# Reshaping an antibody interface against an integron gene cassette protein

The target, a bacterial integron gene cassette protein: MTNFTSRELSKHERWVIAYEELVASLTDGFDMSIYEYTNDVSCRQRLEDERTEPGVQELWQRVELADSRLQEILRPTKRCIHGSYPPECFWYWGYPPNSPELESDLKAIDAL

The starting antibody Fv: VH: EVQLVESGGGVVQPGRSLRLSCAASEFTNIYSIFHWVRQAPGKGLEWVALILGEGTNKYYADSVKGRFTISRDNSKNTLYLQMNSLRAEDTAVYYCARSEIFPPPDSLNRRVWGQGTTVTVSS VL: EIVMTQSPAFMSATPGDKVNISCKASQDLIFFVNWYQQKPGEAAIFIIQEADILLPGISPRFSGSGYGTDFTLTINNIESEDAAYYFCLQRKKSPNTFGGGTKVEIK

Predicted complex (target, then binder):
């Protein structure tokens, strides 16, 4: 078991903070391509993939709160926008409003 | 698995044009992103351009904007880089590469670089 | 754009050594760093995804670690076949940018 100091965030805390910050920023829209967008939301997928890790389970209430907020922001897509994930992976089945470059990219892959 | 083979390099004078091709063994996936990347002699790698979807969205490095055009022809499984107004600093080995919008979580083969084609711009 | 600073540029190792190669980013990458191996005259091959995920078919002697801005590729029990050029790539933000590379020689 690895102890971290009280002054340093664990890698899982950093991932959760990144996800929380992403969700907060998406209320104002998104001004980059699908490439940056799917990278950003993949933090949530990595948390899902490691959900059984104690470090992730300790933080899961924060993840669930951010999930609630993200689900209120996202508009639906016609298909998964990254990988082959089921609709339960909602972060890959939506896009924020006010995202013109991303919307153009989504149309290019027949997701809108 | 995807294999990529670049061609069309050569020696050209500054100000001239050259068209690079990248033949792909599997090309029809609209979810793939194709890139051109270059490496000048003795230098690190530099991203050049990418193309998304069926060829509608294209992005370029500032160093090549207005001079280079990336395109794809899905019927021929081929990616192109049209390079106009070539400069000496464009001298490099040019690679095509693929990244995935839809990678399977357990994909065994994410190795999608070609072997390169050499462009030399000199008088 | 995000600057990737890779070190060392060159190293010489003896079979059996443990080797560490560092990439430091000018911005927080979370885990969006990939590692590649390129042998002379060959295409680069992908060895580590997202900081620490070893790709299938790659020797378990290779590992990755790090988060944020500091990332490390580790080669345990290095073998002569590992002589190659190694480089990191950030894929968090376009344009994707590469580390300067590390040439590893085996004596």

Binder residues carry H: or L: for the heavy or light chain, and target residues have no prefix. Numbering is sequential along each chain. All structures and outcomes here come from computation, with nothing measured at the bench.

The site is largely helical. CDR-L3 lies along Tyr35, Glu36, Asn39 and Asp40, CDR-L1 reaches Trp15, Cys43 and Arg46, and the heavy chain meets Tyr35, Asp105 and the loop bearing Arg79 and His82.

## H:Pro104→Gly, H:Asp106→Lys and L:Lys92→Arg

Neither CDR-H3 residue touches the target consistently, while L:Lys92 forms a salt bridge with Asp40. With these changes, binding is expected to increase over the start, and all three are carried forward.

L:Arg92 keeps the bridge and adds a backbone hydrogen bond to Asn39. The Fv shifts, leaving Ile109 and bringing H:Leu50 and H:Leu52 onto Tyr35. The new CDR-H3 residues still make no lasting contact, so any contribution from them is probably indirect.

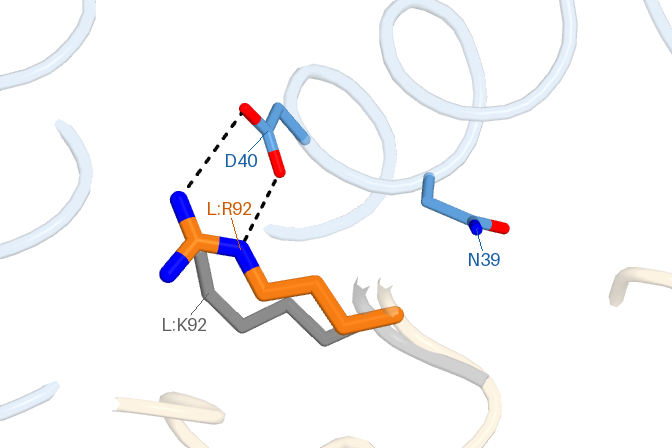
L:Lys92→Arg beside Asn39 and Asp40, with the old side chain gray, the new one orange and target residues blue. Dashes in these pictures mark polar contacts in a single prediction; the text follows the consensus of the predictions, so the two can differ.

## H:Tyr31→Asn, H:Leu50→Lys and H:Thr56→Ser

H:Tyr31 rests on His82 and Gly83, H:Leu50 lies against Tyr35, and H:Thr56 grazes Ala108 and Ile109. This variant's predicted binding is diminished relative to the best design so far.

All three replacements make only glancing contacts, and several neighbours lose their packing against Tyr35. Removing a ring and putting charge into a hydrophobic contact could both cost something.

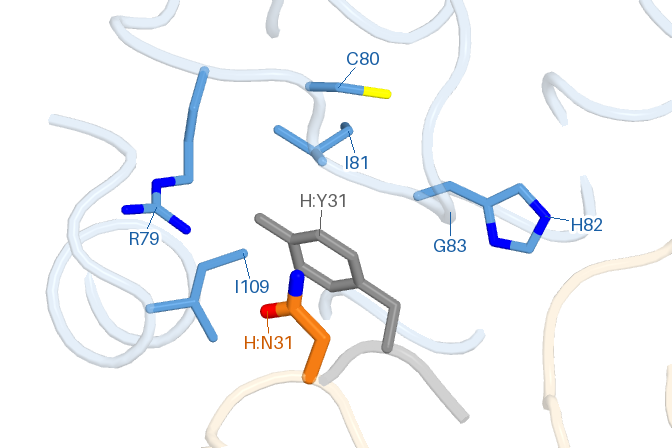
H:Tyr31→Asn with the Arg79–Gly83 stretch and Ile109.

## H:Leu50→Tyr and H:Ile101→Pro

H:Leu50 sits against Tyr35, and H:Ile101 in CDR-H3 against His82. Together, the changes strongly disfavor modelled binding.

H:Tyr50 hydrogen-bonds to Ser33, but several Tyr35 contacts go, and the proline only brushes His82. The tyrosine may crowd its neighbours, while proline may constrain the loop.

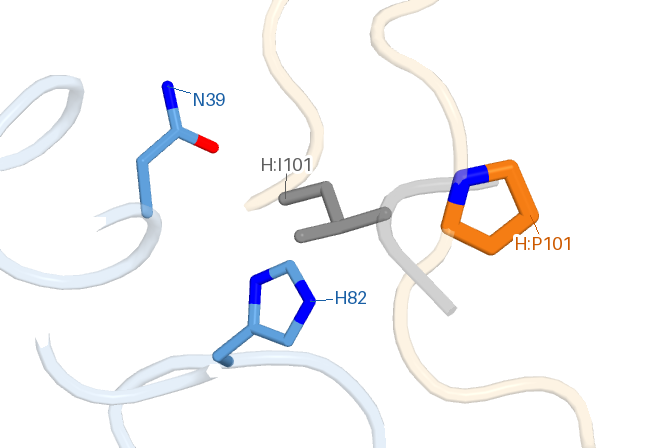
H:Ile101→Pro near Asn39 and His82.

## L:Phe31→Asp and L:Ser94→Ala

Here L:Phe31 starts against Trp15, Cys43 and Arg46, while L:Ser94 contacts Tyr35 and makes a backbone hydrogen bond to Glu36. Predicted binding is enhanced by the pair, and both changes are kept.

L:Asp31 forms a salt bridge with Arg46, which exchanges its CDR-L2 contacts for packing with H:Phe102. Alanine preserves the serine's contacts. The new charge pair is a plausible explanation, though neither change is tested alone.

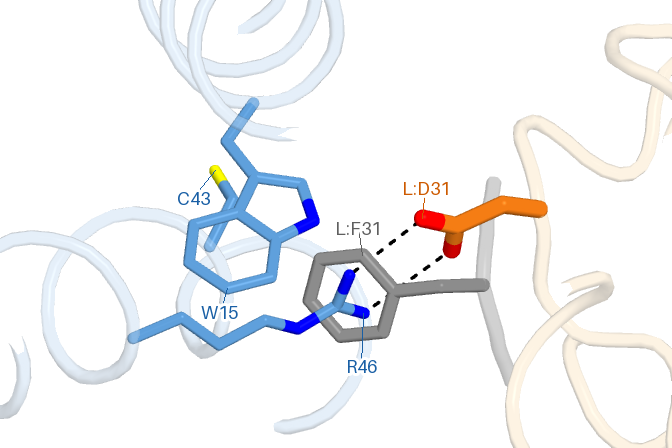
L:Phe31→Asp among Trp15, Cys43 and Arg46.

## H:Tyr31→Trp and L:Arg91→Ser

H:Tyr31 now hydrogen-bonds to Arg79 and covers Gly83. L:Arg91 makes backbone hydrogen bonds to Tyr35 and Asn39, plus a side-chain bond to Asn39. The pair is predicted to be roughly neutral for binding and is not kept.

Tryptophan still covers Gly83 and serine retains both backbone bonds, suggesting that the lost side-chain bonds are dispensable.

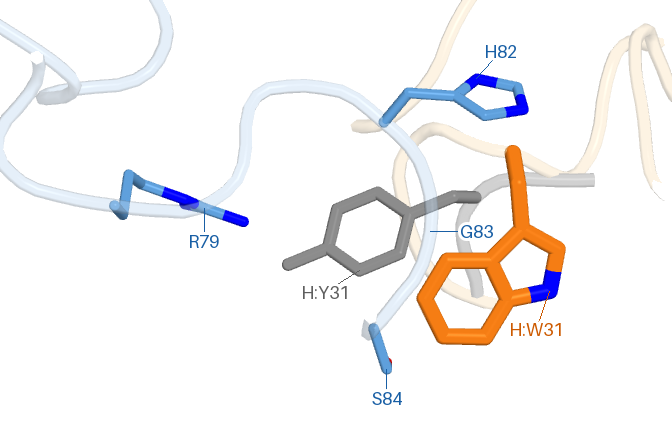
H:Tyr31→Trp beside Arg79, His82, Gly83 and Ser84.

## H:Leu50→Thr and L:Ala94→Pro

Both original residues contact Tyr35, and L:Ala94 also has its backbone bond to Glu36. Once they are replaced, binding is expected to fall sharply.

The modelled placement is too uncertain to read contacts from. Proline has no amide hydrogen and might break the Glu36 bond, while threonine offers less hydrophobic surface.

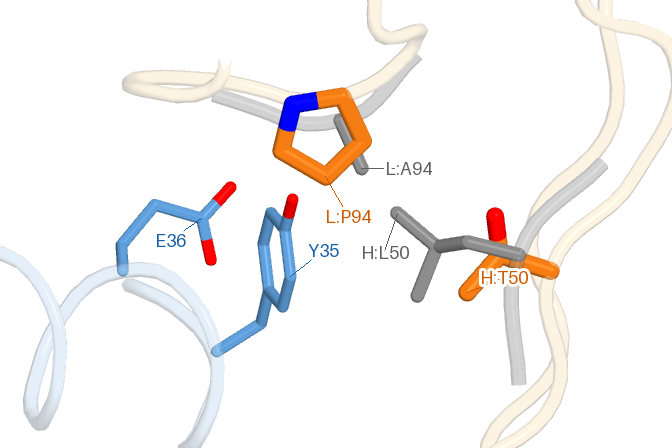
L:Ala94→Pro and H:Leu50→Thr with Tyr35 and Glu36.

## H:Tyr31→Leu and L:Phe32→Leu

H:Tyr31 engages Arg79 and Gly83, and L:Phe32 in CDR-L1 lies over Asn39. In this variant, computed binding is greatly diminished.

The Fv shifts, with H:Leu31 meeting Ile81 and His82 and H:Tyr59 leaving Tyr35. L:Leu32 still reaches Asn39. Flat rings may seat the binder better than branched side chains at one or both positions.

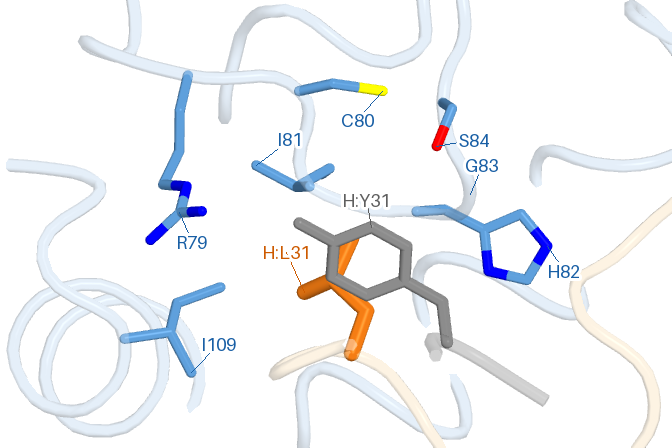
H:Tyr31→Leu with the Arg79–Ser84 stretch and Ile109.

## L:Asp28→Tyr, L:Arg91→Thr and L:Arg92→Phe

L:Asp28 has no persistent contact, whereas the two arginines between them bond to Tyr35, Asn39 and Asp40. The combination heavily disfavors predicted binding.

No reliable binding geometry emerges. Phenylalanine cannot offer Asp40 a polar partner, which is one possible cause.

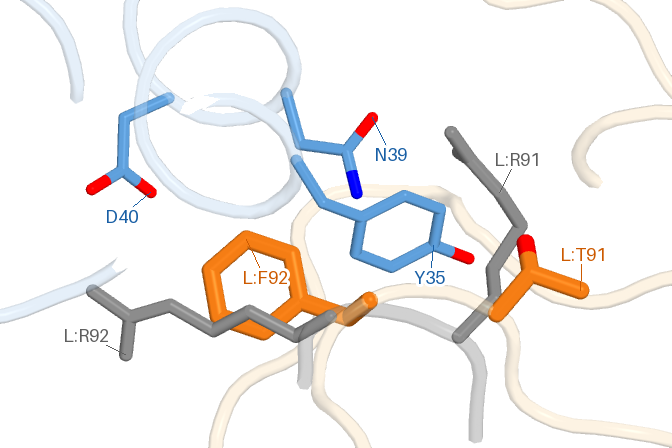
L:Arg92→Phe and L:Arg91→Thr with Tyr35, Asn39 and Asp40.

## H:Tyr59→Leu, H:Phe102→Ile and L:Ile30→Val

Here H:Tyr59 bonds to Ser33 and leans on Tyr35, H:Phe102 contacts Ser42 and Arg46, and L:Ile30 skims Ala18 and Asp40. Modelled binding is essentially unaffected by the changes, which are set aside.

H:Leu59 keeps the Tyr35 contact, H:Ile102 finds Gln45 and Tyr92, and L:Val30 stays peripheral. The new packing seems to substitute for the old.

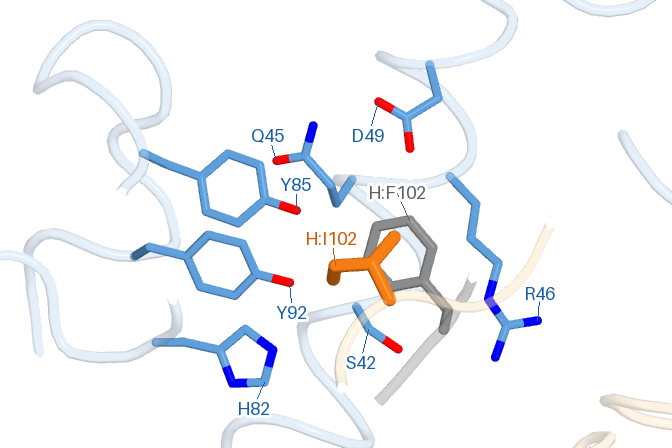
H:Phe102→Ile among Ser42, Gln45, Arg46 and Tyr92.

## H:Tyr59→Met and L:Arg91→Lys

H:Tyr59 spans Ser33 and Tyr35, and L:Arg91 bonds to Tyr35 and Asn39. Against the best design so far, this pair is predicted to be very detrimental to binding.

Lysine keeps the backbone bonds, but methionine loses Tyr35 and only grazes Ser33 and Glu36. Since the tolerated leucine retained Tyr35, that loss is a reasonable suspect, though the lysine may contribute.

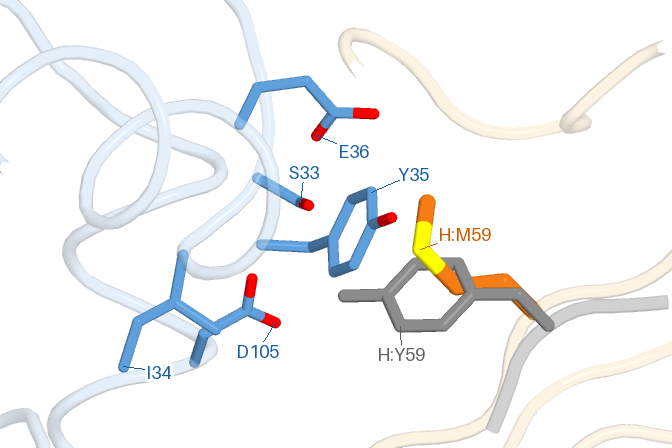
H:Tyr59→Met near Ser33, Tyr35 and Glu36.

## L:Ile53→Asp and L:Arg92→His

L:Ile53 in CDR-L2 now has no regular partner, while L:Arg92 holds Asn39 and Asp40. With both replaced, binding is expected to stay about level, and neither change is kept.

L:Asp53 also stays clear of the target. Histidine retains the Asn39 backbone bond and hydrogen-bonds to Asp40, so a full salt bridge appears unnecessary.

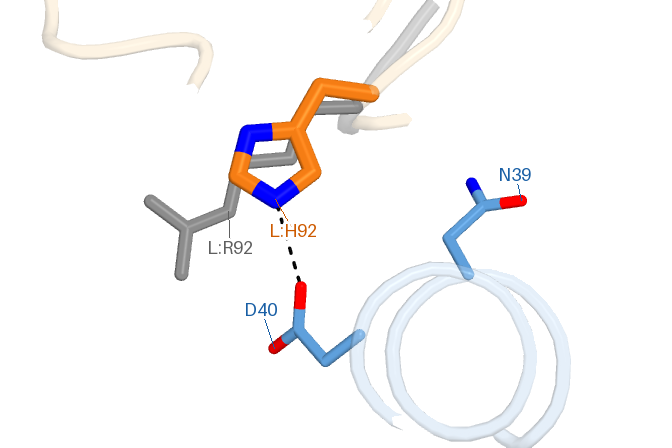
L:Arg92→His beside Asn39 and Asp40.

## H:Ile101→Trp and L:Asn96→Gln

H:Ile101 nestles against Thr38 and His82, and L:Asn96 in CDR-L3 hydrogen-bonds to Tyr35. This variant shows enhanced predicted binding and becomes the best design so far.

Tryptophan keeps both contacts and adds a hydrogen bond to His82, while glutamine maintains the Tyr35 bond. Elsewhere, L:Ile30 settles on Ala18 and Cys43, and L:Asp31 bonds to Trp15. The indole's broad face and NH donor may explain the gain, although glutamine could share the credit.

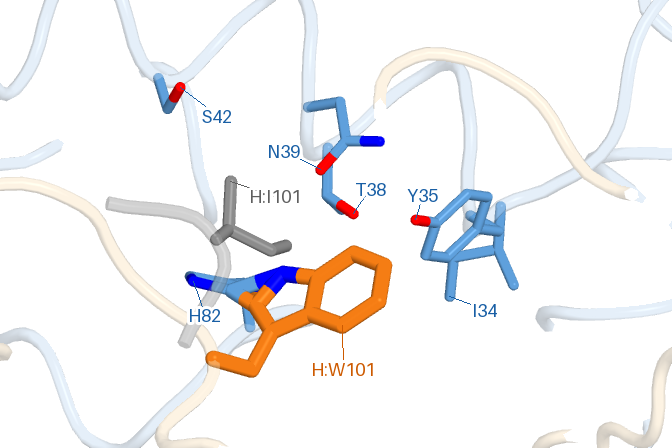
H:Ile101→Trp with Tyr35, Thr38, Asn39 and His82.

## H:Leu50→Ile, H:Leu52→Val and L:Phe32→Leu

H:Leu50 presses on Tyr35, H:Leu52 brushes Ile34 and Tyr35, and L:Phe32 covers Asn39 and Arg46. These changes strongly disfavor computed binding.

Both CDR-H2 positions lose touch with the target, and L:Leu32 keeps only Asn39. All three remain hydrophobic, so shape and reach probably matter.

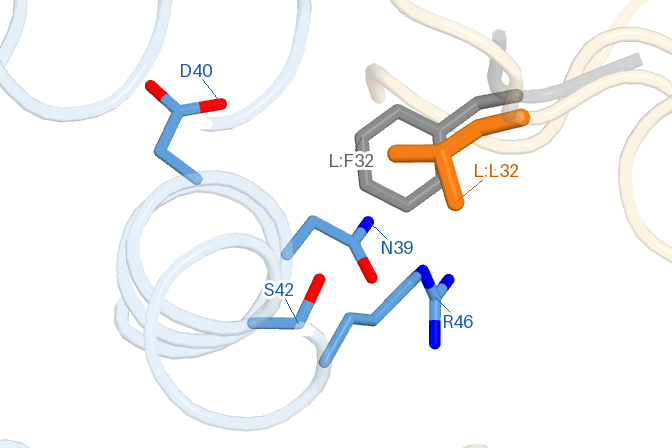
L:Phe32→Leu near Asn39, Asp40, Ser42 and Arg46.

## H:Trp101→Arg and L:Arg91→Ser

Here H:Trp101 engages Thr38 and His82, and L:Arg91 bonds to Tyr35 and Asn39. Predicted binding is little affected by replacing them, so the best design so far stands.

H:Arg101 lies against Tyr35 and His82 and hydrogen-bonds to Thr38, Asn39 and the Tyr35 backbone. Serine again preserves the backbone bonds. A long side chain bearing donors can apparently stand in for the indole.

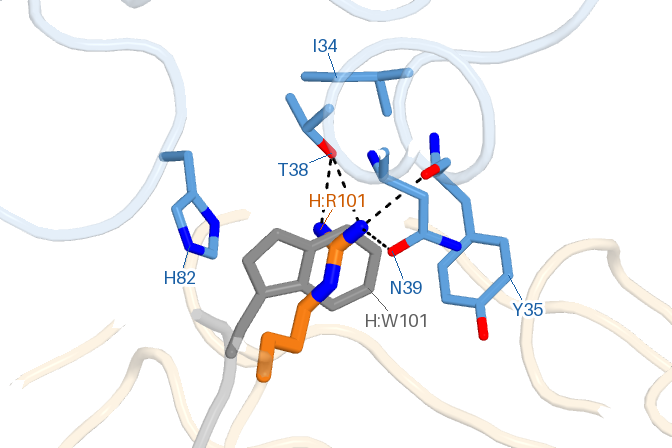
H:Trp101→Arg among Tyr35, Thr38, Asn39 and His82.

## L:Asp52→Asn and L:Arg92→Val

L:Asp52 in CDR-L2 only just reaches Lys11, while L:Arg92 bonds to Asn39 and pairs with Asp40. The changes are predicted to be highly detrimental to binding.

L:Asn52 makes no lasting contact, and valine keeps the Asn39 backbone bond but loses Asp40. Given the tolerated histidine, the missing polar partner is the likelier cause.

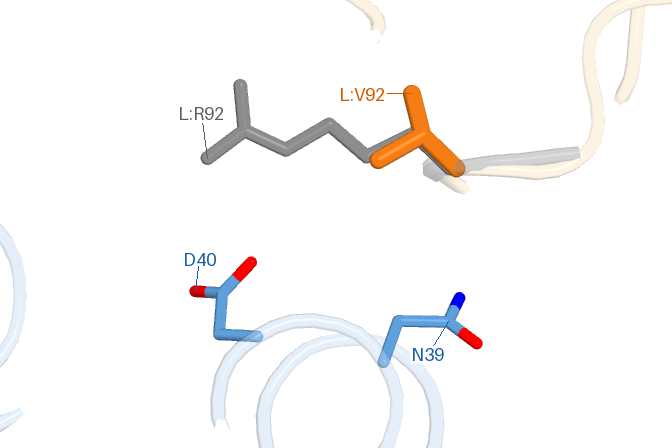
L:Arg92→Val beside Asn39 and Asp40.

## The final design and what the target wants

The best design overall combines H:Ile101→Trp, H:Pro104→Gly, H:Asp106→Lys, L:Phe31→Asp, L:Lys92→Arg, L:Ser94→Ala and L:Asn96→Gln. Its interface is confidently modelled, and its predicted binding is far better than at the start.

The final sequence: VH: EVQLVESGGGVVQPGRSLRLSCAASEFTNIYSIFHWVRQAPGKGLEWVALILGEGTNKYYADSVKGRFTISRDNSKNTLYLQMNSLRAEDTAVYYCARSEWFPGPKSLNRRVWGQGTTVTVSS VL: EIVMTQSPAFMSATPGDKVNISCKASQDLIDFVNWYQQKPGEAAIFIIQEADILLPGISPRFSGSGYGTDFTLTINNIESEDAAYYFCLQRRKAPQTFGGGTKVEIK

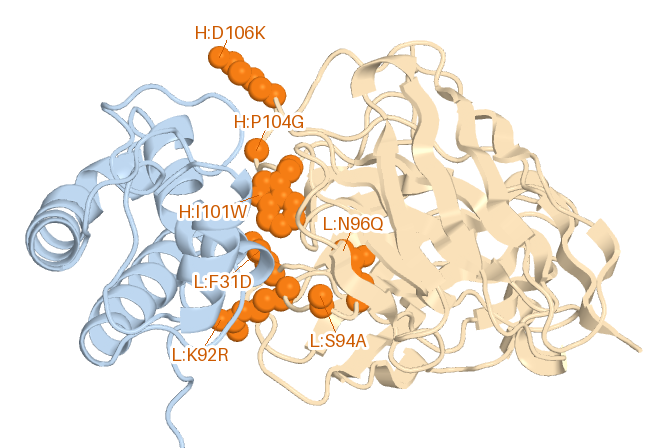
The final complex, with the target pale blue, the binder pale orange and side chains that differ from the start as orange spheres.

Because the changes came in groups, preferences at single positions are inferences. The predictions favor surrounding Tyr35 with H:Leu50, tyrosine or leucine at H:59, a small residue at L:94 and an amide at L:96. They also favor keeping the CDR-L3 backbone bonds to Tyr35, Glu36 and Asn39, with arginine or histidine at L:92 to partner Asp40. At L:91, serine serves about as well as arginine.

Around that core, the favored designs place aspartate at L:31 against Arg46, a large hydrogen-bond donor at H:101 by Thr38 and His82, and aromatic rings at H:31 and L:32 over Gly83 and Asn39, respectively.

The predictions argue against replacing H:Leu50, removing those rings, or making L:92 nonpolar. Proline at H:101 or L:94, methionine at H:59, and threonine or lysine at L:91 also appear only in variants predicted to bind far more weakly.